The target is the Halobacterial output domain-containing protein.

Target sequence: MSSAVDSAADRPTHHLHHDWSGEEWASDRIVQAIAEYENEHLEDLPPLSNSINPEAIDSAFESTDGSAGKAGCITFSYYGYTVLVQSTGQILIKKN

Starting minibinder: SPADVKVIRFSAGDYRAWIITARTEEDLERARDEVREEVREEIRRSGRPATVHENVNYKADGTIQGVIILRLN

Co-folded model of the target and the binder:
Amino acid sequence: MSSAVDSAADRPTHHLHHDWSGEEWASDRIVQAIAEYENEHLEDLPPLSNSINPEAIDSAFESTDGSAGKAGCITFSYYGYTVLVQSTGQILIKKN
Amino acid sequence: SPADVKVIRFSAGDYRAWIITARTEEDLERARDEVREEVREEIRRSGRPATVHENVNYKADGTIQGVIILRLN
């Protein structure tokens, strides 16, 4: 018999690798991923700019310390998801 | 008060992350200490090398967020 523990279940975490040197913007990758998770067309999702300036994501970790990029992360909510973007290119996405 | 603190946990592959949202720095720091103990125990149980990053973000709505990211190498 399965456990009857009824807690706020952890929703699955989705993981993306983003290459900051590539041609694609991280902000675009995030919206595309969430559209896929929801099984919706991109045009049916609200603009990301309603939640966060896409440039704040895409330019967040440009070097200010010399050769190495700035370490850190950004968090925001978008379309019922919590998104964490790490300077290493790791992007974690979890539905609220 | 712990009741006024929200923690969202992320787990994917070798990554773990905690987003801690609080209304005051005192509550944030208490919650960060608790999460740090959770992180240390996870590292110890894994027996693996680890990298930990921490950030604090002050949000426009007046909340304060602490972010802790663990990578098991």

All structures and changes in binding described here are computed predictions, not measurements.

## Variant 1: A17→V

A17, on the binder's second strand, only grazes the target's L84 and L92. Predicted affinity after A17→V is greatly reduced, and the starting design remains the running best. The variant has no reliable bound structure. Valine branches close to the backbone and may need more room than this spot offers.

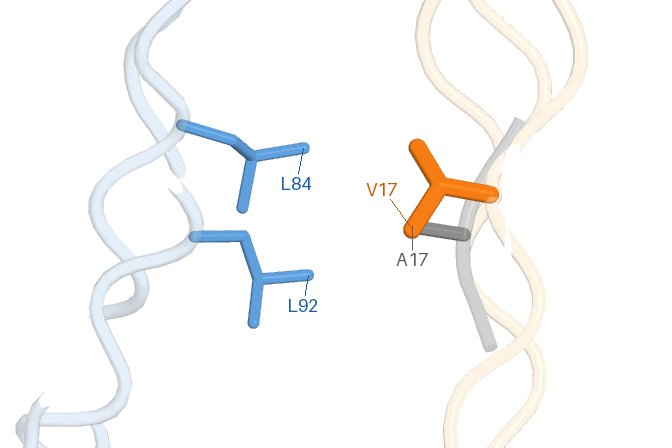
A17→V beside target L84 and L92, with the old side chain in gray, the new one in orange and target residues in blue. Only one of the repeated predictions is pictured each time, with dashes for its possible hydrogen bonds; only those that persist from model to model count as bonds in the text.

## Variant 2: F10→D

On the binder's first strand, F10 rests against target T13, T82, L92, I93 and K94. With F10→D, modelled binding goes down sharply, and the binder can no longer be placed with confidence. Aspartate is short and charged, so it probably gives up nonpolar contact while bringing in a group that is costly to shield from water.

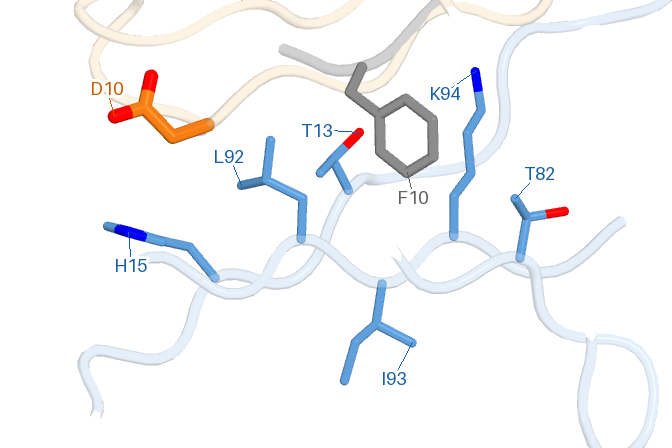
F10→D, laid onto the earlier design's pose, with target T13, H15, T82, L92, I93 and K94.

## Variant 3: I69→Q

Binder I69, on the fourth strand, lies against target L84 and Q86. I69→Q is predicted to be a setback. No dependable arrangement of the two chains emerges, but a polar amide is plausibly a poorer partner than a hydrocarbon for the target's L84.

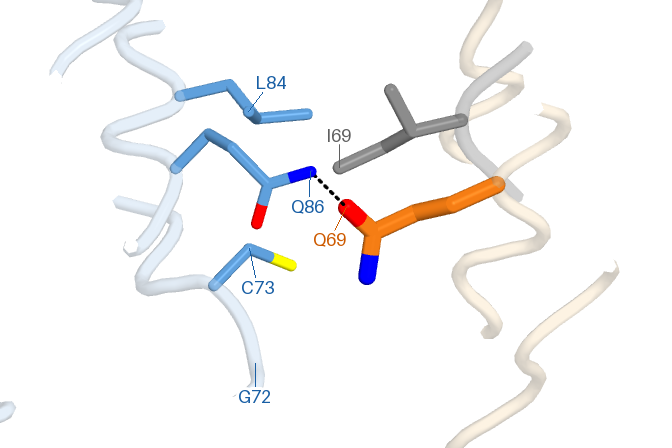
I69→Q with target G72, C73, L84 and Q86.

## Variant 4: A17→Y

This change puts an aromatic ring where binder A17 brushes target L84 and L92. The prediction classes A17→Y as strongly affinity-lowering, and leaves the tyrosine's contacts uncertain. Both valine and tyrosine fare badly here, which suggests that alanine is useful for being small. Light contact need not mean there is space to fill.

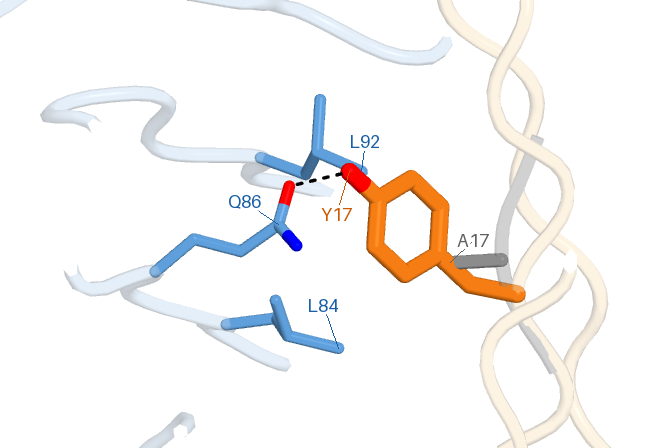
A17→Y with target L84, Q86 and L92.

## Variant 5: R9→E

R9, on the binder's first strand, forms a backbone hydrogen bond to target K94. Following R9→E, which reverses the charge, computed binding is essentially unaltered, and the running best keeps R9.

E9 makes the same bond, although elsewhere binder N55 loses contact with target C73. A backbone bond needs no particular side chain, which probably explains the tolerance. Placing an acid near the target's lysine brings no evident gain.

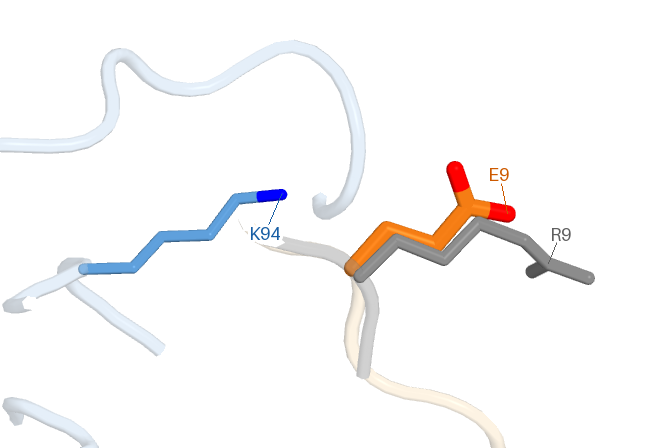
R9→E beside target K94.

## Variant 6: A12→L

Further along the first strand, binder A12 sits against target T13. Expected affinity after A12→L is reduced. The complex is too uncertain to show what leucine touches. A methyl group may be about all that fits, especially as the neighboring binder residue S11 comes close enough to form a backbone hydrogen bond with the same T13.

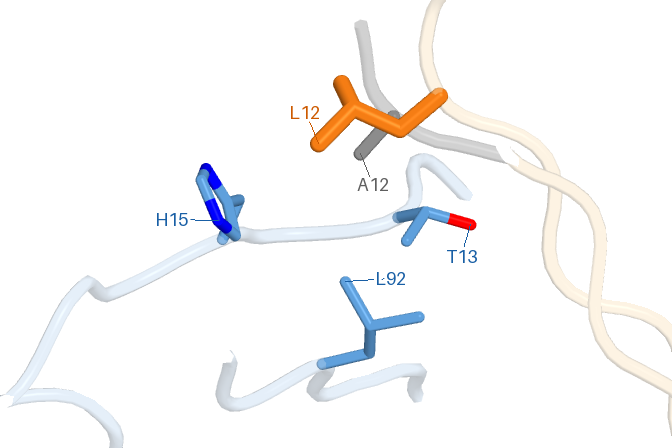
A12→L with target T13, H15 and L92.

## Variant 7: V67→Y

V67, on the binder's fourth strand, meets target C73. With V67→Y, predicted binding falls steeply, and no trustworthy bound structure remains. Tyrosine is much larger than valine, and its rigid ring may hold the two surfaces apart.

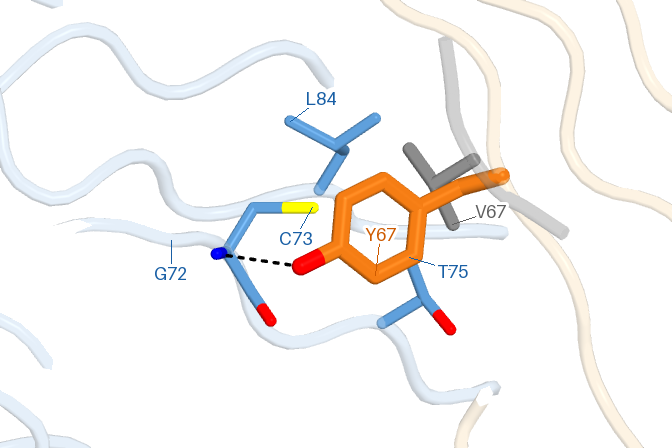
V67→Y with target G72, C73, T75 and L84.

## Variant 8: V67→M

Here the binder's V67, in contact with target C73, gives way to a flexible nonpolar chain. V67→M is likely a large setback for modelled binding. Where the methionine would settle is unresolved. Nonpolar character alone appears insufficient, so the position may depend on valine's compact, branched shape.

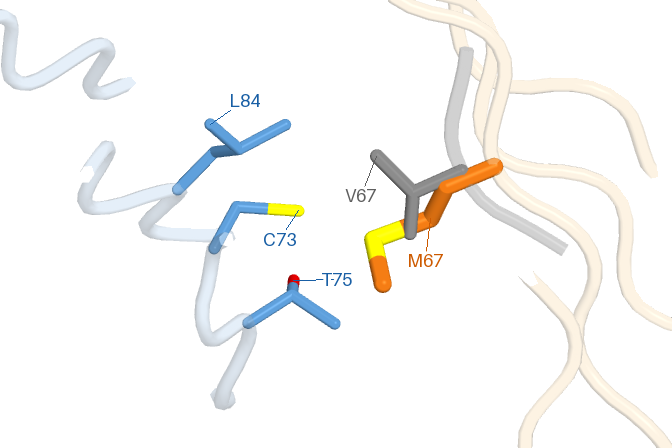
V67→M with target C73, T75 and L84.

## Variant 9: V67→A

This change trims the same binder valine, beside target C73, to a methyl side chain. V67→A is computed to be strongly affinity-lowering, again without a convincing placement on the target. Alanine may be too short to keep the contact, and it generally favors a strand less than valine does. Excess bulk is apparently only one way to disturb this position.

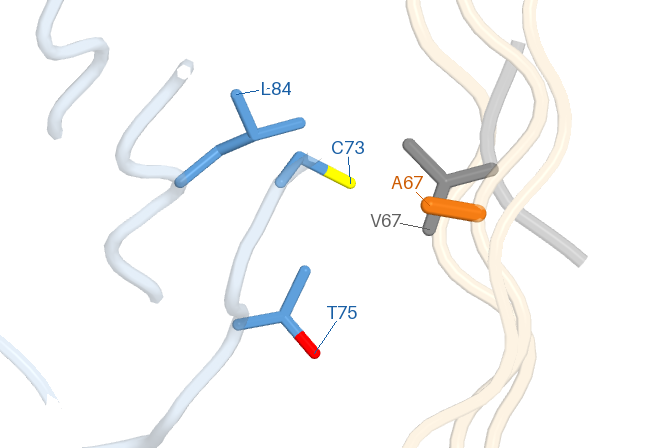
V67→A with target C73, T75 and L84.

## Variant 10: F10→Y

Tyrosine adds a hydroxyl to the ring of binder F10, which lies among target T13, T82, L92, I93 and K94. Following F10→Y, predicted binding is greatly reduced. The new contacts cannot be read reliably, but the hydroxyl may lack room or a hydrogen-bond partner. Together with the aspartate result, this suggests a site that disfavors polar groups.

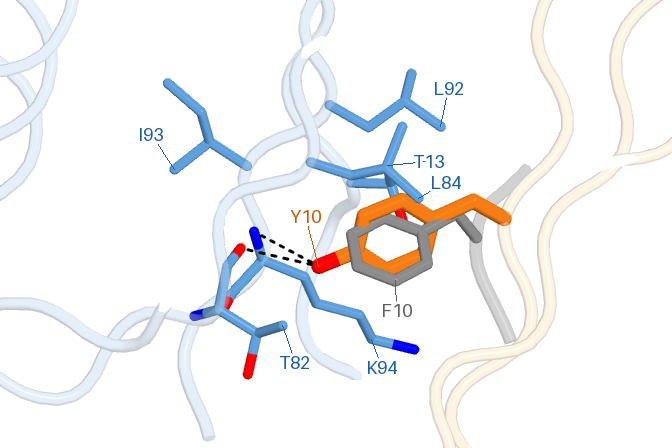
F10→Y with target T13, T82, L84, L92, I93 and K94.

## Variant 11: V67→Q

Glutamine brings a longer, polar side chain to the spot where binder V67 touches target C73. Modelled affinity after V67→Q is much lower, and the binder's position on the target is uncertain. Aromatic, flexible, smaller and polar replacements all lose heavily, which points to a close fit for valine. The starting design is still the running best.

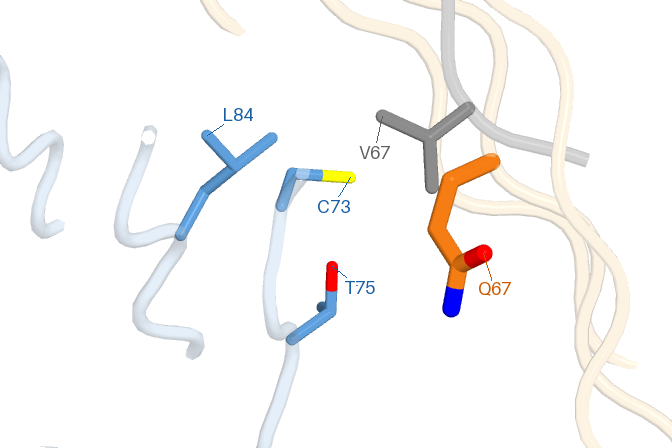
V67→Q with target C73, T75 and L84.

## Variant 12: H53→T

H53, on the binder's third strand, makes only glancing contact with target Q86. With H53→T, predicted binding goes up, and the change is carried into the running best.

T53 touches Q86 just as lightly, so the contacts do not explain the gain. Threonine generally suits strands and might steady this part of the binder.

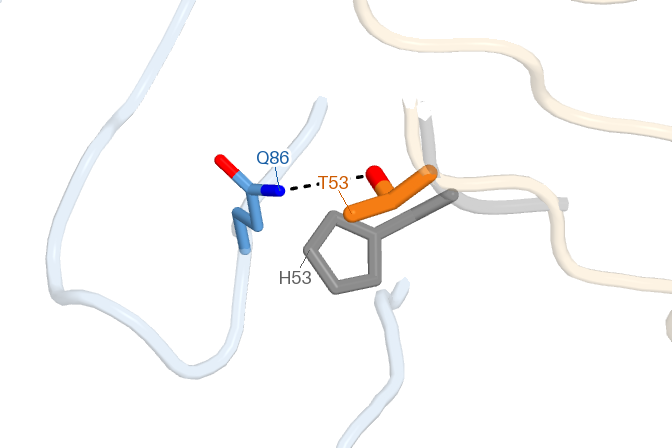
H53→T beside target Q86.

## Variant 13: N55→D

On the same strand, binder N55 leans on target C73. N55→D is predicted to be an improvement, and it joins T53 in the running best.

D55 keeps the contact with C73, with nearly the same shape but a negative charge. The benefit could be electrostatic, although no new partner appears that would account for it.

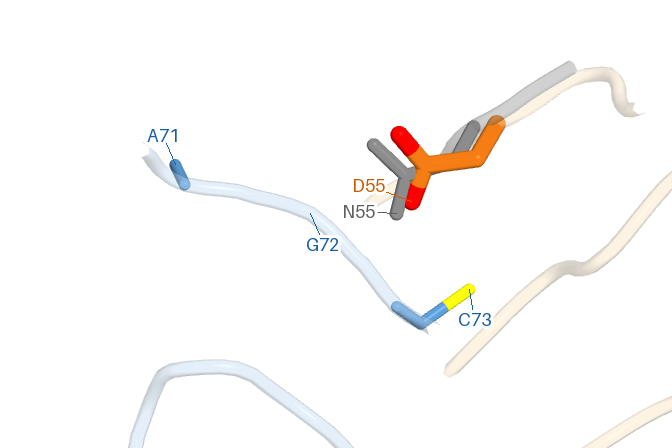
N55→D with target A71, G72 and C73.

## Variant 14: F10→M

Methionine replaces the ring of binder F10, which contacts target T13, T82, L92, I93 and K94. Following F10→M, computed binding is greatly enhanced. The running best now carries M10, T53 and D55.

M10 retains target T13, T82, L92 and K94, gives up I93 and reaches L84. A flexible nonpolar chain may follow this surface better than a rigid ring, without the polarity of aspartate or tyrosine. Threonine and lysine can contribute to such a surface because both have nonpolar carbon atoms to offer.

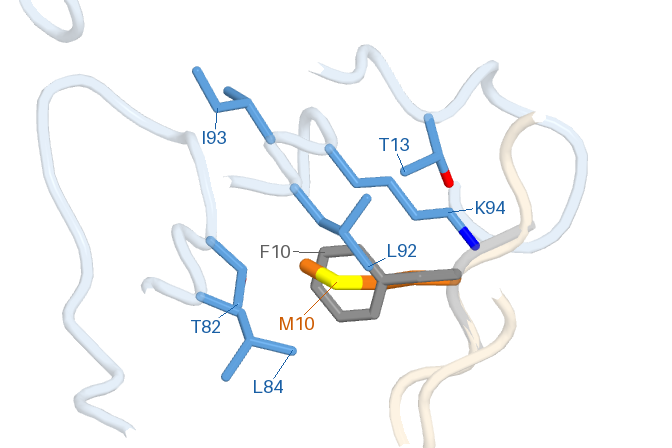
F10→M with target T13, T82, L84, L92, I93 and K94.

## Variant 15: M10→L

Binder M10, touching target T13, T82, L84, L92 and K94, is exchanged for a branched side chain of similar size. The prediction marks M10→L as roughly affinity-preserving, and the running best keeps M10.

L10 holds on to target T13, L92 and K94 but not T82 or L84, and binder V67 also loses its contact with L84. These losses cost little, so reaching L84 is unlikely to be the whole reason for methionine's advantage over phenylalanine. A medium-sized nonpolar side chain without a ring may be what matters.

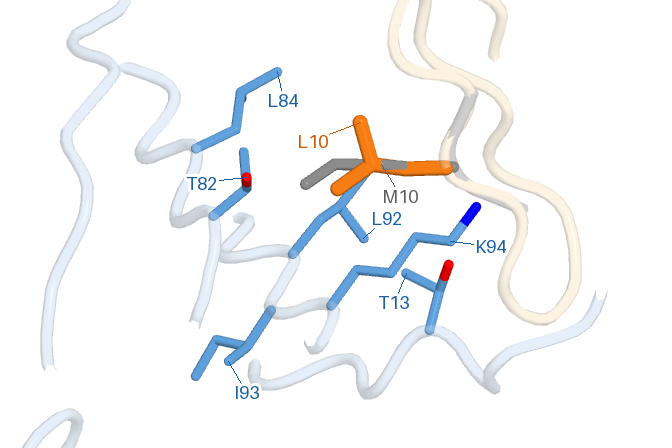
M10→L with target T13, T82, L84, L92, I93 and K94.

## Variant 16: I69→M

Binder I69, against target L84 and Q86, becomes longer and unbranched. I69→M is likely a wash for predicted binding, and I69 stays in the running best.

M69 keeps target Q86 and trades L84 for L92, while binder V67 loses touch with L84. One nonpolar contact may compensate for another. Since the similarly sized glutamine does worse, nonpolar character seems to count for more here than exact shape.

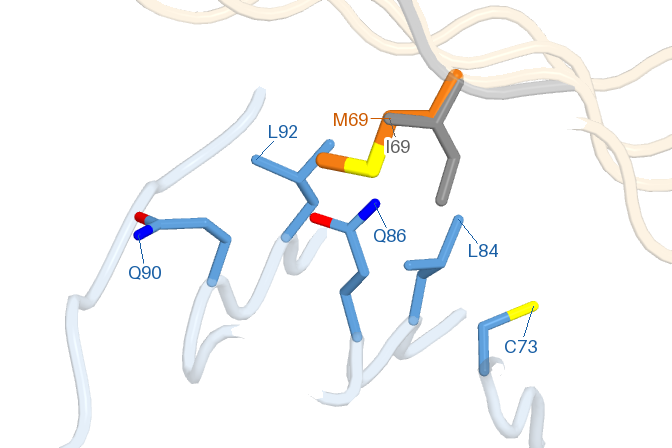
I69→M with target C73, L84, Q86, Q90 and L92.

## What this target wants from a binder

The best design overall is variant 14, which combines H53→T, N55→D and F10→M. It is predicted to bind far better than the starting design, and its interface is modelled with confidence.

Final sequence: SPADVKVIRMSAGDYRAWIITARTEEDLERARDEVREEVREEIRRSGRPATVTEDVNYKADGTIQGVIILRLN

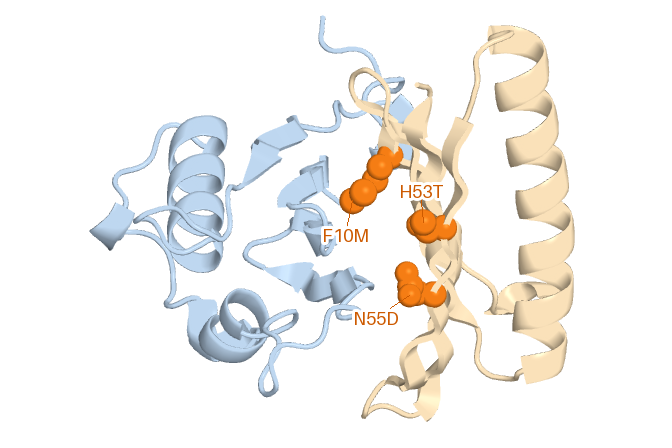
The whole final complex, with the target in pale blue, the binder in pale orange and the changed side chains M10, T53 and D55 as orange spheres.

The predictions favor a binder whose strands lay closely fitted nonpolar side chains across the target's strands, around C73, T82, L84 and L92. Binder position 10 does best with methionine or leucine, position 67 with valine, and position 69 with isoleucine or methionine. Positions 12 and 17 favor alanine over the larger residues tried. On the third strand, threonine at 53 and aspartate at 55 are preferred, for reasons the contacts leave open; in the final complex D55 rests on target G72 and C73.

Hydrogen bonds accompany this packing. Binder R9 and S11 make backbone bonds to target K94 and T13 respectively, and position 9 accepts a reversal of charge. Binder Y15 bonds to target Q90 and lies against H15, while binder K59 and Q65 bond to target T75, which binder I19 also touches. Of these positions only 9 is varied, so the preferences of the others remain untested.

The predictions argue against polar or charged groups at binder position 10, a polar amide at 69, added bulk at 12 or 17, and either enlarging or shrinking the valine at 67.